Interviewer: The target is a bacterial cyclase, or one domain of it: MPVFDYSFTVAAPLAAVRDFHRDTTALRRLTPPPTIVQIHSVEPLAEGSVSRFTLWVGPLPLRWKAVHRNVSDRGFTDVQAEGPARRWEHTHTFVPLGPDLTEIREHIEYEHKPGVWGVVTRLLFSWPNLRFMFAYRAWATRRGLRRPAGT

The starting design is a 68-residue minibinder: DEEDEEEEKEEMKAILREFFGDNEEVIEALYKLIILDRDFLEKIPPNFFLTIEELAQAFVDYQEKLDQ

A model of the two together, with the target as the first chain:
């Protein structure tokens, strides 16, 4: 079972990191071009809450339904209920290291479908592509937390 | 502030060099594309439902308007 891990620190308190990830627009700001995020619906983050969106990779739509589990001030897990992977579970963990320093840990457990979808997801969720996506995410998170909402 | 913006730019360019090589003209172009994309997204409603074709056409139309 493939696993991807990525962690980074941000100069922000735990509460700011938590609130940043509860913003319904965060996924769009954390996703690098050329992928475009189309949000269909997002429930407020809570145990069992649902998000529906499409990730556009050029002409290829990847429709996604995420259900949130283990929601707390210290993190949450996005579970794919509908989407291109056989299994996708993405856990966000926020670890306070100090009053203005928080570590964000990203952990993904995933499995590919057989056939054409498995080829697609092996290319899109390859280790180099995931590493770039999360390096970009780290950059975008730090930038967003240095700039209060509206900047 | 300007110091934070320059630091953020250099952080992103370091990431880009890791993945796309160290040709500074290419890296600067990629950075500008990232910033343009982010500026574009700030102008779109978050519940936007256009297809990729419709988005591409809107971008072309926007560029044509700027060239007038």
């Amino acid at each position: 079972m493939p696993v991807f891990d990525y962690s980074f620190t941000v100069a922000a308190p735990l509460a700011a990191v938590r609130d940043f990830h509860r913003d319904t627009t965060a996924l769009r700001r954390l996703t690098p071009p050329p992928t475009i995020v189309q949000i269909h619906s997002v429930e407020p983050l809570a145990e069992g809450s649902v998000s529906r969106f499409t990730l556009w990779v050029g002409p290829l739509p990847l429709r996604w339904k995420a259900v949130h589990r283990n929601v707390s001030d210290r993190g949450f897990t996005d579970v794919q209920a509908e989407g291109p992977a056989r299994r996708w579970e993405h856990t966000h963990t926020f670890v306070p290291l100090g009053p203005d320093l928080t570590e964000i840990r990203e952990h993904i457990e995933y499995e590919h479908k057989p056939g054409v979808w498995g080829v697609v997801t092996r290319l899109l969720f390859s280790w180099p592509n995931l590493r770039f996506m999360f390096a970009y995410r780290a950059w975008a998170t730090r930038r967003g937390l240095r700039r209060p909402a509206g900047t | 502030d300007e110091e934070d913006e320059e630091e953020e730019k250099e952080e992103m360019k370091a990431i880009l060099r890791e993945f796309f090589g160290d040709n500074e003209e290419v890296i600067e172009a990629l950075y500008k594309l990232i910033i343009l994309d982010r500026d574009f997204l700030e102008k779109i409603p978050p519940n936007f439902f256009l297809t990729i074709e419709e988005l591409a056409q809107a971008f072309v139309d926007y560029q044509e308007k700027l060239d007038q």

What does the site look like?

Designer: The target offers a nonpolar patch, including F132, A135, Y136 and W139, bordered by arginines such as R131, R143 and R146. The binder's first helix lies along it. Its second helix and the following loop reach target P33, R28 and a strand carrying Q38. All structures and binding effects here are computed, not measured.

Interviewer: Binder I44, in that loop, makes a backbone hydrogen bond with target R28. Is I44D favourable or unfavourable for binding?

Designer: Neither; it is predicted to be neutral. The aspartate has no lasting target contact, suggesting that the original bond contributes little. The starting design remains the running best, as only improvements are carried forward.

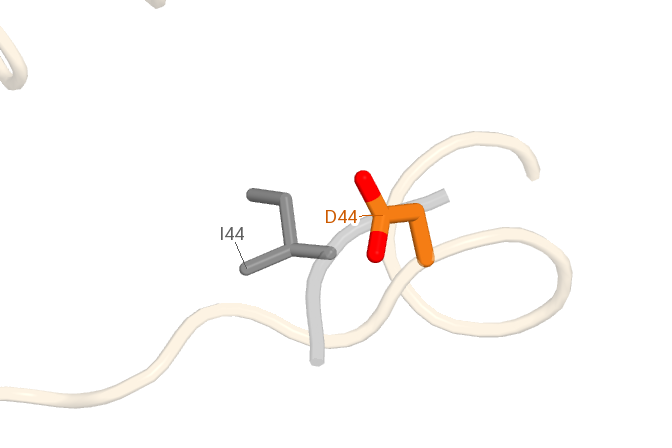
I44D is shown with the old side chain gray and the new one orange; target residues, blue in other close-ups, are too distant to draw. In every panel, a dashed line is a polar contact in that particular model; the description keeps to bonds found in a majority of the models.

Interviewer: Binder F19, in helix 1, rests against target R131 and F132. Is F19D an improvement over the running best?

Designer: No, it's a predicted step backward, with no reliable binding pose. Aspartate could in principle pair with the arginine, but that probably cannot replace the ring's packing.

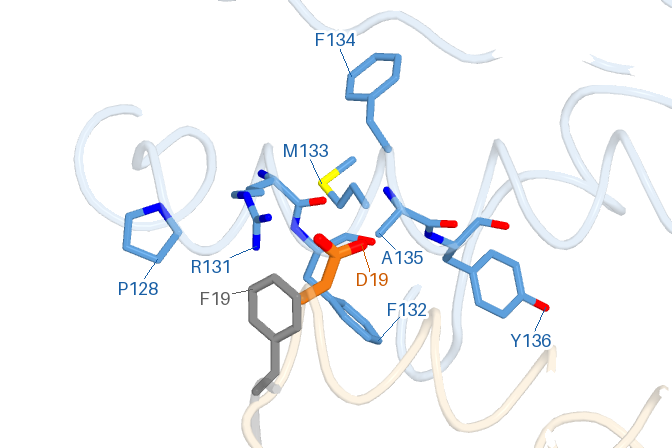
F19D is overlaid on the earlier pose near target R131, F132 and A135.

Interviewer: Binder loop residue N47 only grazes target I39. Would you expect N47V to destabilise the complex?

Designer: No, predicted stability stays about the same. Valine finds no consistent partner, and the pose shifts. Binder E42 gains a salt bridge to target R28, perhaps offsetting lost contacts with target R146, P33 and R29.

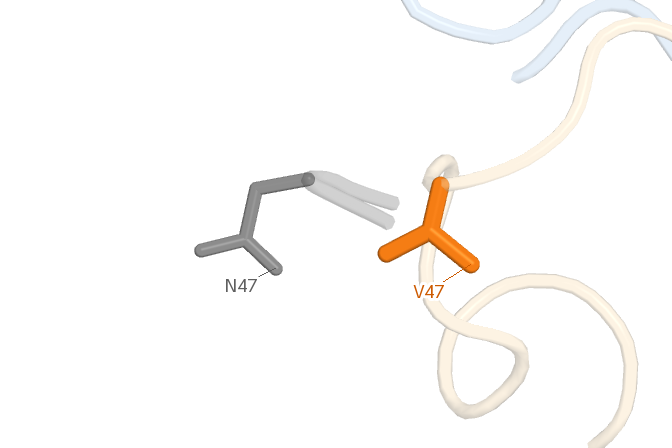
N47V is shown with the old binder overlaid on the new pose and no target residue in range.

Interviewer: Binder I34, in helix 2, sits against target P33, Y136 and W139. Is I34N favourable or unfavourable?

Designer: Unfavourable in the prediction, and the binder's placement becomes uncertain. A polar amide probably pays for shedding water among these rings and gets little back.

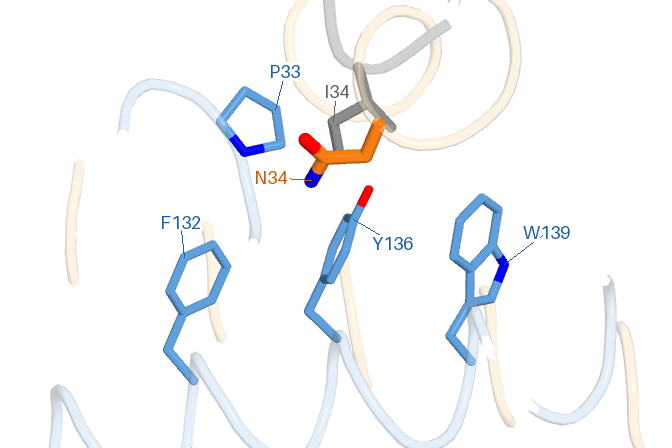
I34N is shown with target P33, F132, Y136 and W139.

Interviewer: Binder E8, in helix 1, forms salt bridges with target R143, R146 and R147, plus a backbone hydrogen bond with W139. Does E8D improve on the running best?

Designer: No, it's predicted to be on par. The shorter acid keeps the hydrogen bond and packing against target R143, but bridges only to R146. Binder E11 switches from target R146 to R142 and meets W139, which may compensate.

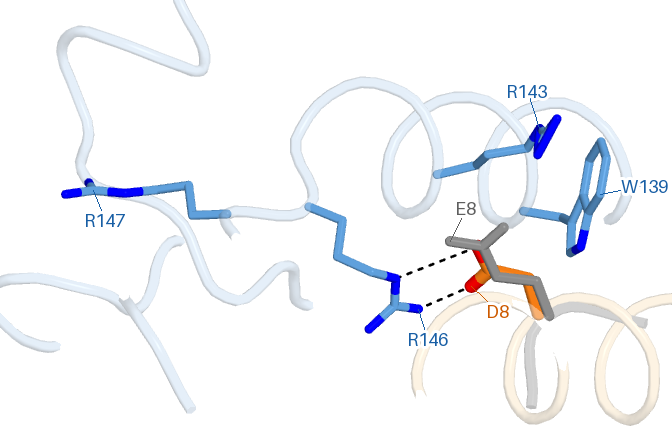
E8D is shown with target W139, R143, R146 and R147.

Interviewer: Binder I15, in helix 1, contacts target F132 and A135. Would I15F destabilise the complex?

Designer: Yes, that is the prediction, and no convincing pose emerges. Both side chains are hydrophobic, so the likely problem is fitting a larger, rigid ring into this space.

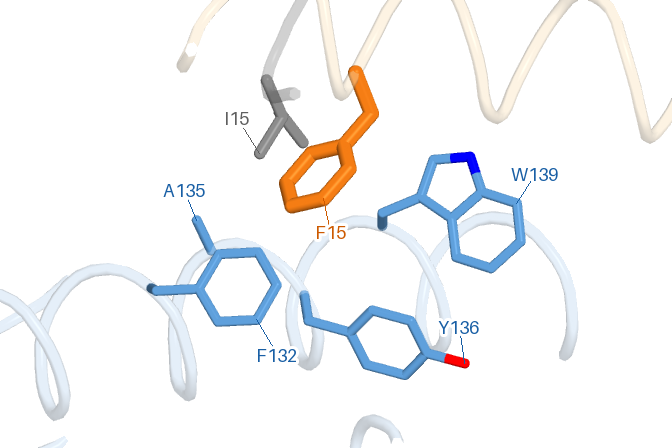
I15F is shown with target F132, A135, Y136 and W139.

Interviewer: One turn earlier, binder M12 lies against target Y136 and W139. Does M12Q help or hurt binding?

Designer: It is predicted to hurt, leaving the pose unresolved. Glutamine has similar reach, but its polar tip probably suits these aromatic faces less than methionine's thioether does.

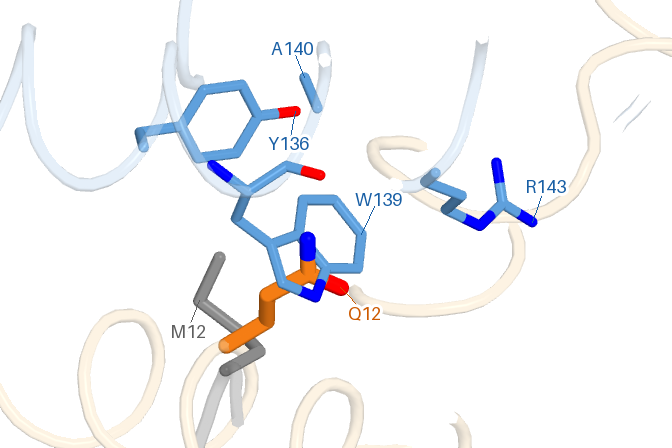
M12Q is overlaid on the earlier pose near target Y136 and W139.

Interviewer: Binder L16, also in helix 1, touches target F132. Is the L16K variant an improvement?

Designer: No, it's computed to be worse, with no dependable placement. Lysine probably brings an unpaired charge into the nonpolar cluster, and might also disturb the binder's own core.

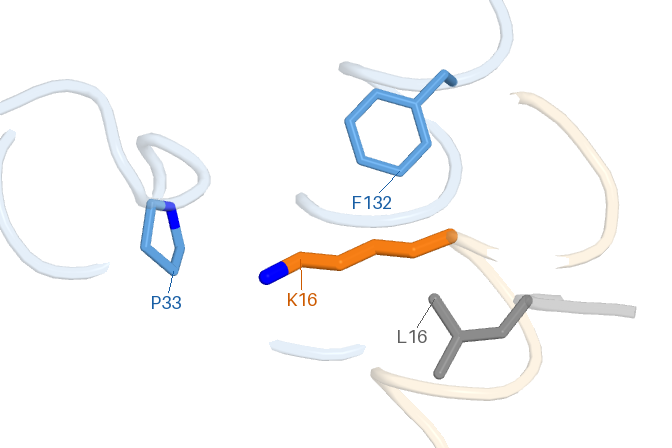
L16K is shown with target P33 and F132.

Interviewer: Binder R38, in helix 2, hydrogen-bonds to target Y136 and the R29 backbone and leans on W139, but sits near the target's positive R143. Would you expect R38E to destabilise the complex?

Designer: Yes, the modelled complex is destabilised, and its geometry is uncertain. Arginine's reach and hydrogen-bond donors apparently matter more than relieving the repulsion. Glutamate cannot donate to a backbone carbonyl.

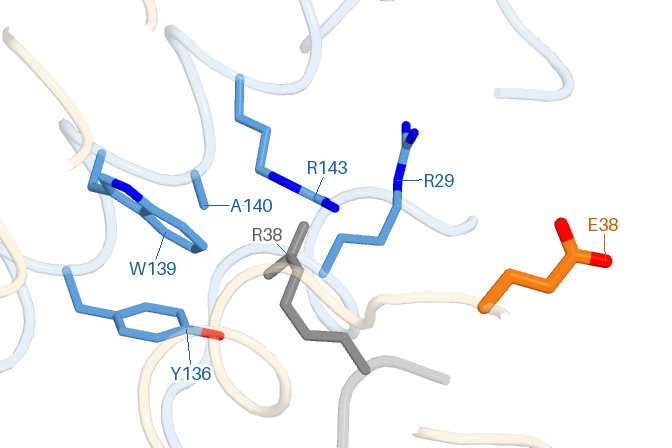
R38E is overlaid on the earlier pose near target R29, Y136, W139 and R143.

Interviewer: Back at binder N47, with its faint contact to target I39, is N47S favourable or unfavourable?

Designer: Neither; the prediction looks neutral. Serine meets target P59 in a shifted pose, while contacts with target P33 and the R29 backbone drop away. With valine also tolerated, this position seems undemanding.

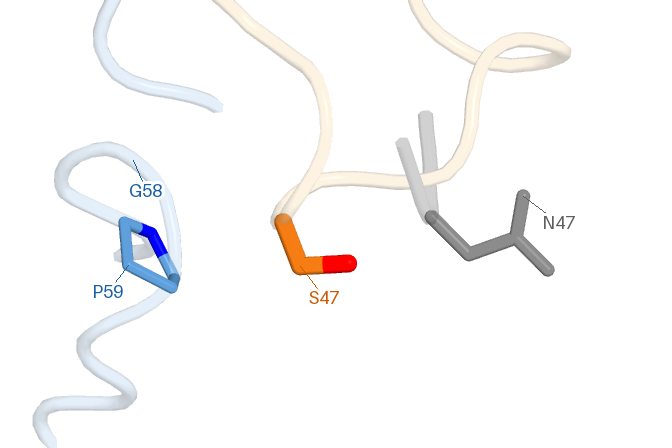
N47S is shown near target G58 and P59, with the old binder overlaid on the new pose.

Interviewer: Binder D37, in helix 2, touches target P33, and binder F49, in the loop, touches target Q38. Is D37A+F49K an improvement over the running best?

Designer: Yes, a predicted improvement, and it becomes the running best. Alanine keeps the contact with target P33, while lysine only brushes Q38. Binder L41 and F48 now meet target I36, and binder P46 forms a backbone-to-backbone hydrogen bond with target I39. Binder I34 loses its packing on the target. Removing a charge beside a proline may help, as may the loop settling against the strand, but neither mutation can be credited alone.

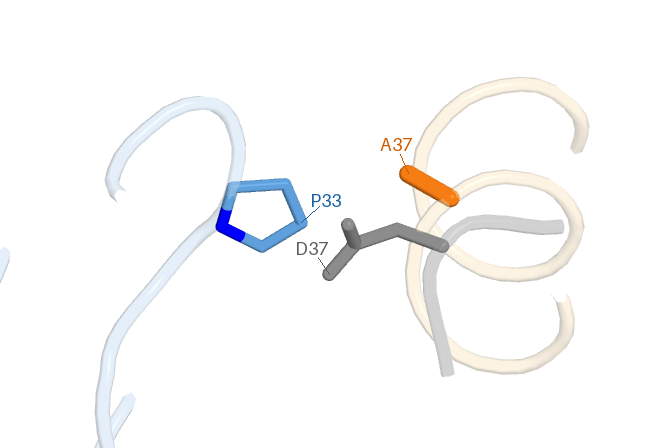
D37A is shown with target P33.

Interviewer: In this design's first helix, E7 pairs with target R146, and binder F19 still rests on target R131 and F132. Would E7Q+F19W destabilise the complex?

Designer: Yes, it is expected to, and there is no trustworthy pose. Glutamine gives up a charge, and tryptophan may be too bulky. Either or both could be responsible.

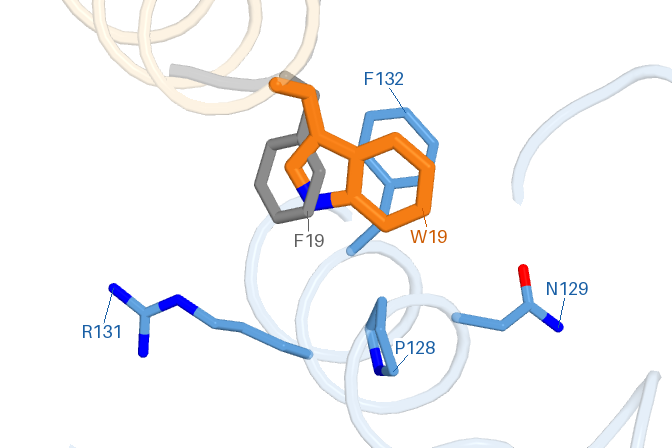
F19W is shown with target P128, N129, R131 and F132.

Interviewer: Binder loop residues P45 and K49 lightly touch target R28 and Q38, respectively. Is P45D+K49A favourable or unfavourable?

Designer: Neither; it is computed to be neutral and is not kept. Neither new residue holds a target contact, though binder L55 gains one with target I36. This hints that the lysine itself is not essential to the earlier gain.

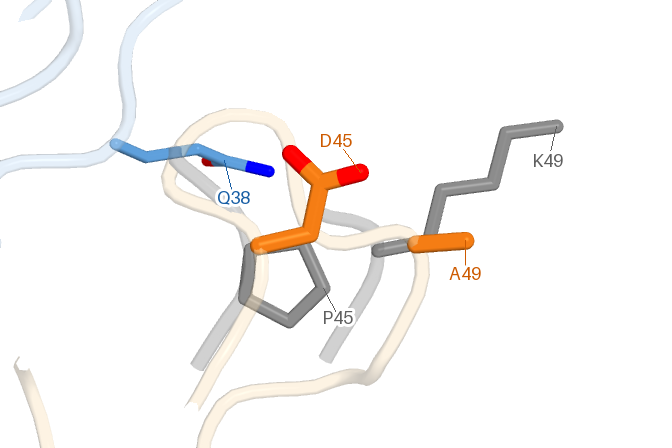
P45D+K49A is shown with target Q38.

Interviewer: Binder I35, in helix 2, sits against target W139. Does I35L improve on the running best?

Designer: Yes, predicted binding improves, and the mutation is carried forward. Leucine only skims target W139 and R143, so the contacts don't explain the gain. One possibility is that leucine favours a helix more than beta-branched isoleucine does.

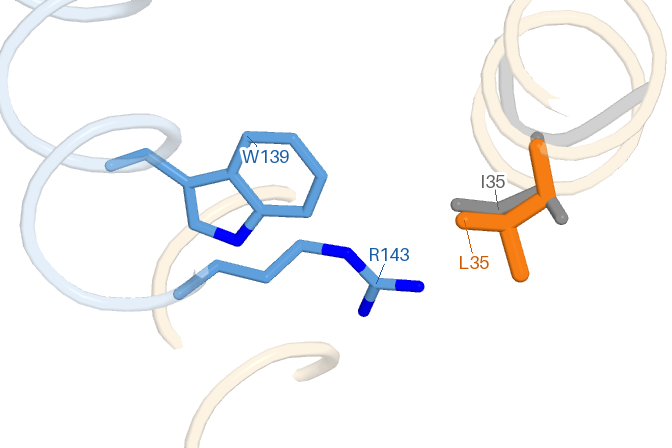
I35L is shown with target W139 and R143.

Interviewer: Binder loop residue L50 nestles against target I36 and W56. Would you expect L50P to destabilise the complex?

Designer: No, the complex is predicted to be much more stable, making this the running best. Proline keeps both partners, and binder K49 now also lies against target W56. Proline restricts the backbone, so it may hold the loop in a shape that fits these strands.

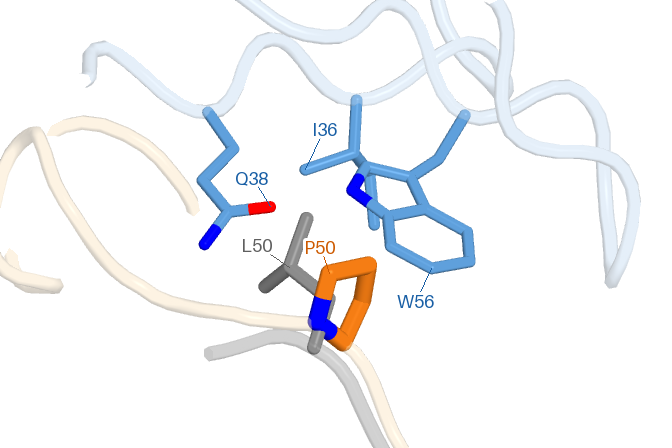
L50P is shown with target I36, Q38 and W56.

Interviewer: Binder L41, in helix 2, contacts target I36 and makes a backbone hydrogen bond with target R28. Is L41V favourable or unfavourable?

Designer: Neither in the prediction, so leucine stays. Valine keeps the hydrogen bond but loses the packing, which suggests that this side-chain contact is dispensable.

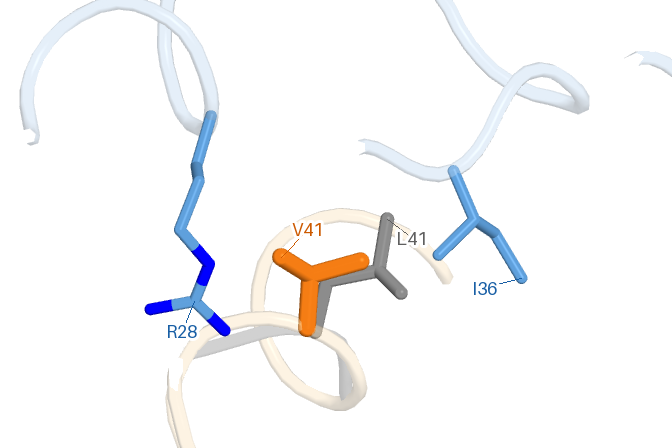
L41V is shown with target R28 and I36.

Interviewer: In helix 1, binder E7 bridges to target R146, while binder L16 now hardly reaches target F132. Is E7I+L16P an improvement?

Designer: No, it's predicted to be a large step backward, without a credible pose. Isoleucine cannot form the salt bridge, and proline, lacking a backbone NH, probably disrupts the helix. Their shares of the loss cannot be separated.

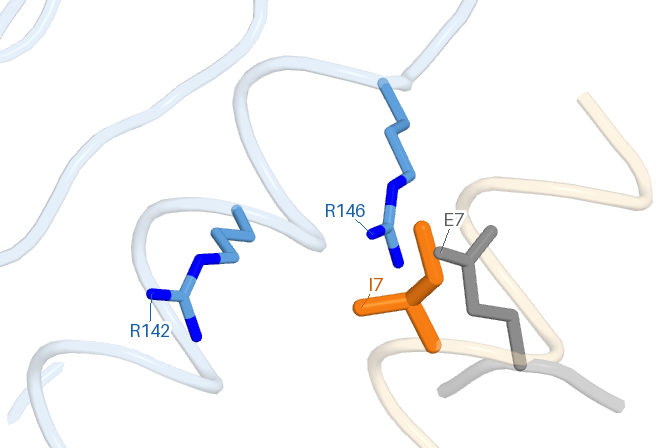
E7I is overlaid on the earlier pose near target R142 and R146.

Interviewer: Which design is best overall?

Designer: The one carrying I35L+D37A+F49K+L50P, predicted to bind far better than the start, with a confidently modelled interface: DEEDEEEEKEEMKAILREFFGDNEEVIEALYKLILLARDFLEKIPPNFKPTIEELAQAFVDYQEKLDQ

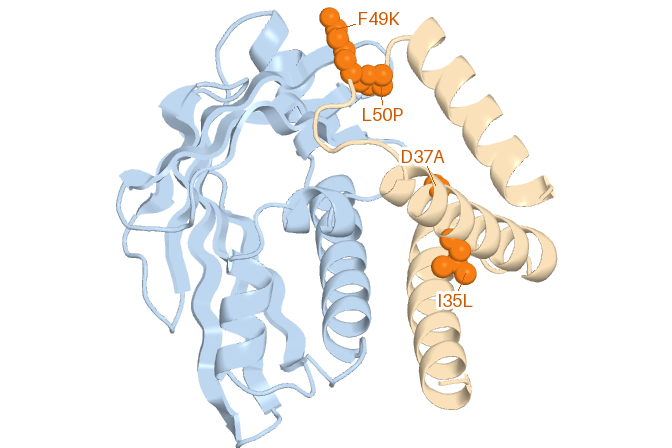
The final complex shows the target in pale blue and the binder in pale orange, with side chains that differ from the start as orange spheres.

Interviewer: What does this target want from a binder?

Designer: The predictions favour snug nonpolar side chains at binder M12, I15, L16 and F19, facing the patch around target F132, Y136 and W139. Binder acids E7, E8, E11 and E18 meet the surrounding arginines, and aspartate also serves at position 8. In helix 2, they favour leucine at 35 and the hydrogen-bonding arginine at 38, with alanine at 37 supported only alongside F49K. In the loop, they strongly favour proline at 50, against target I36 and W56, while binder positions 44 and 47 appear tolerant.

They argue against polar or charged replacements in the nonpolar cluster, including binder I34 in the starting pose, against extra bulk at 15 and an acid at 38, and probably against proline within helix 1.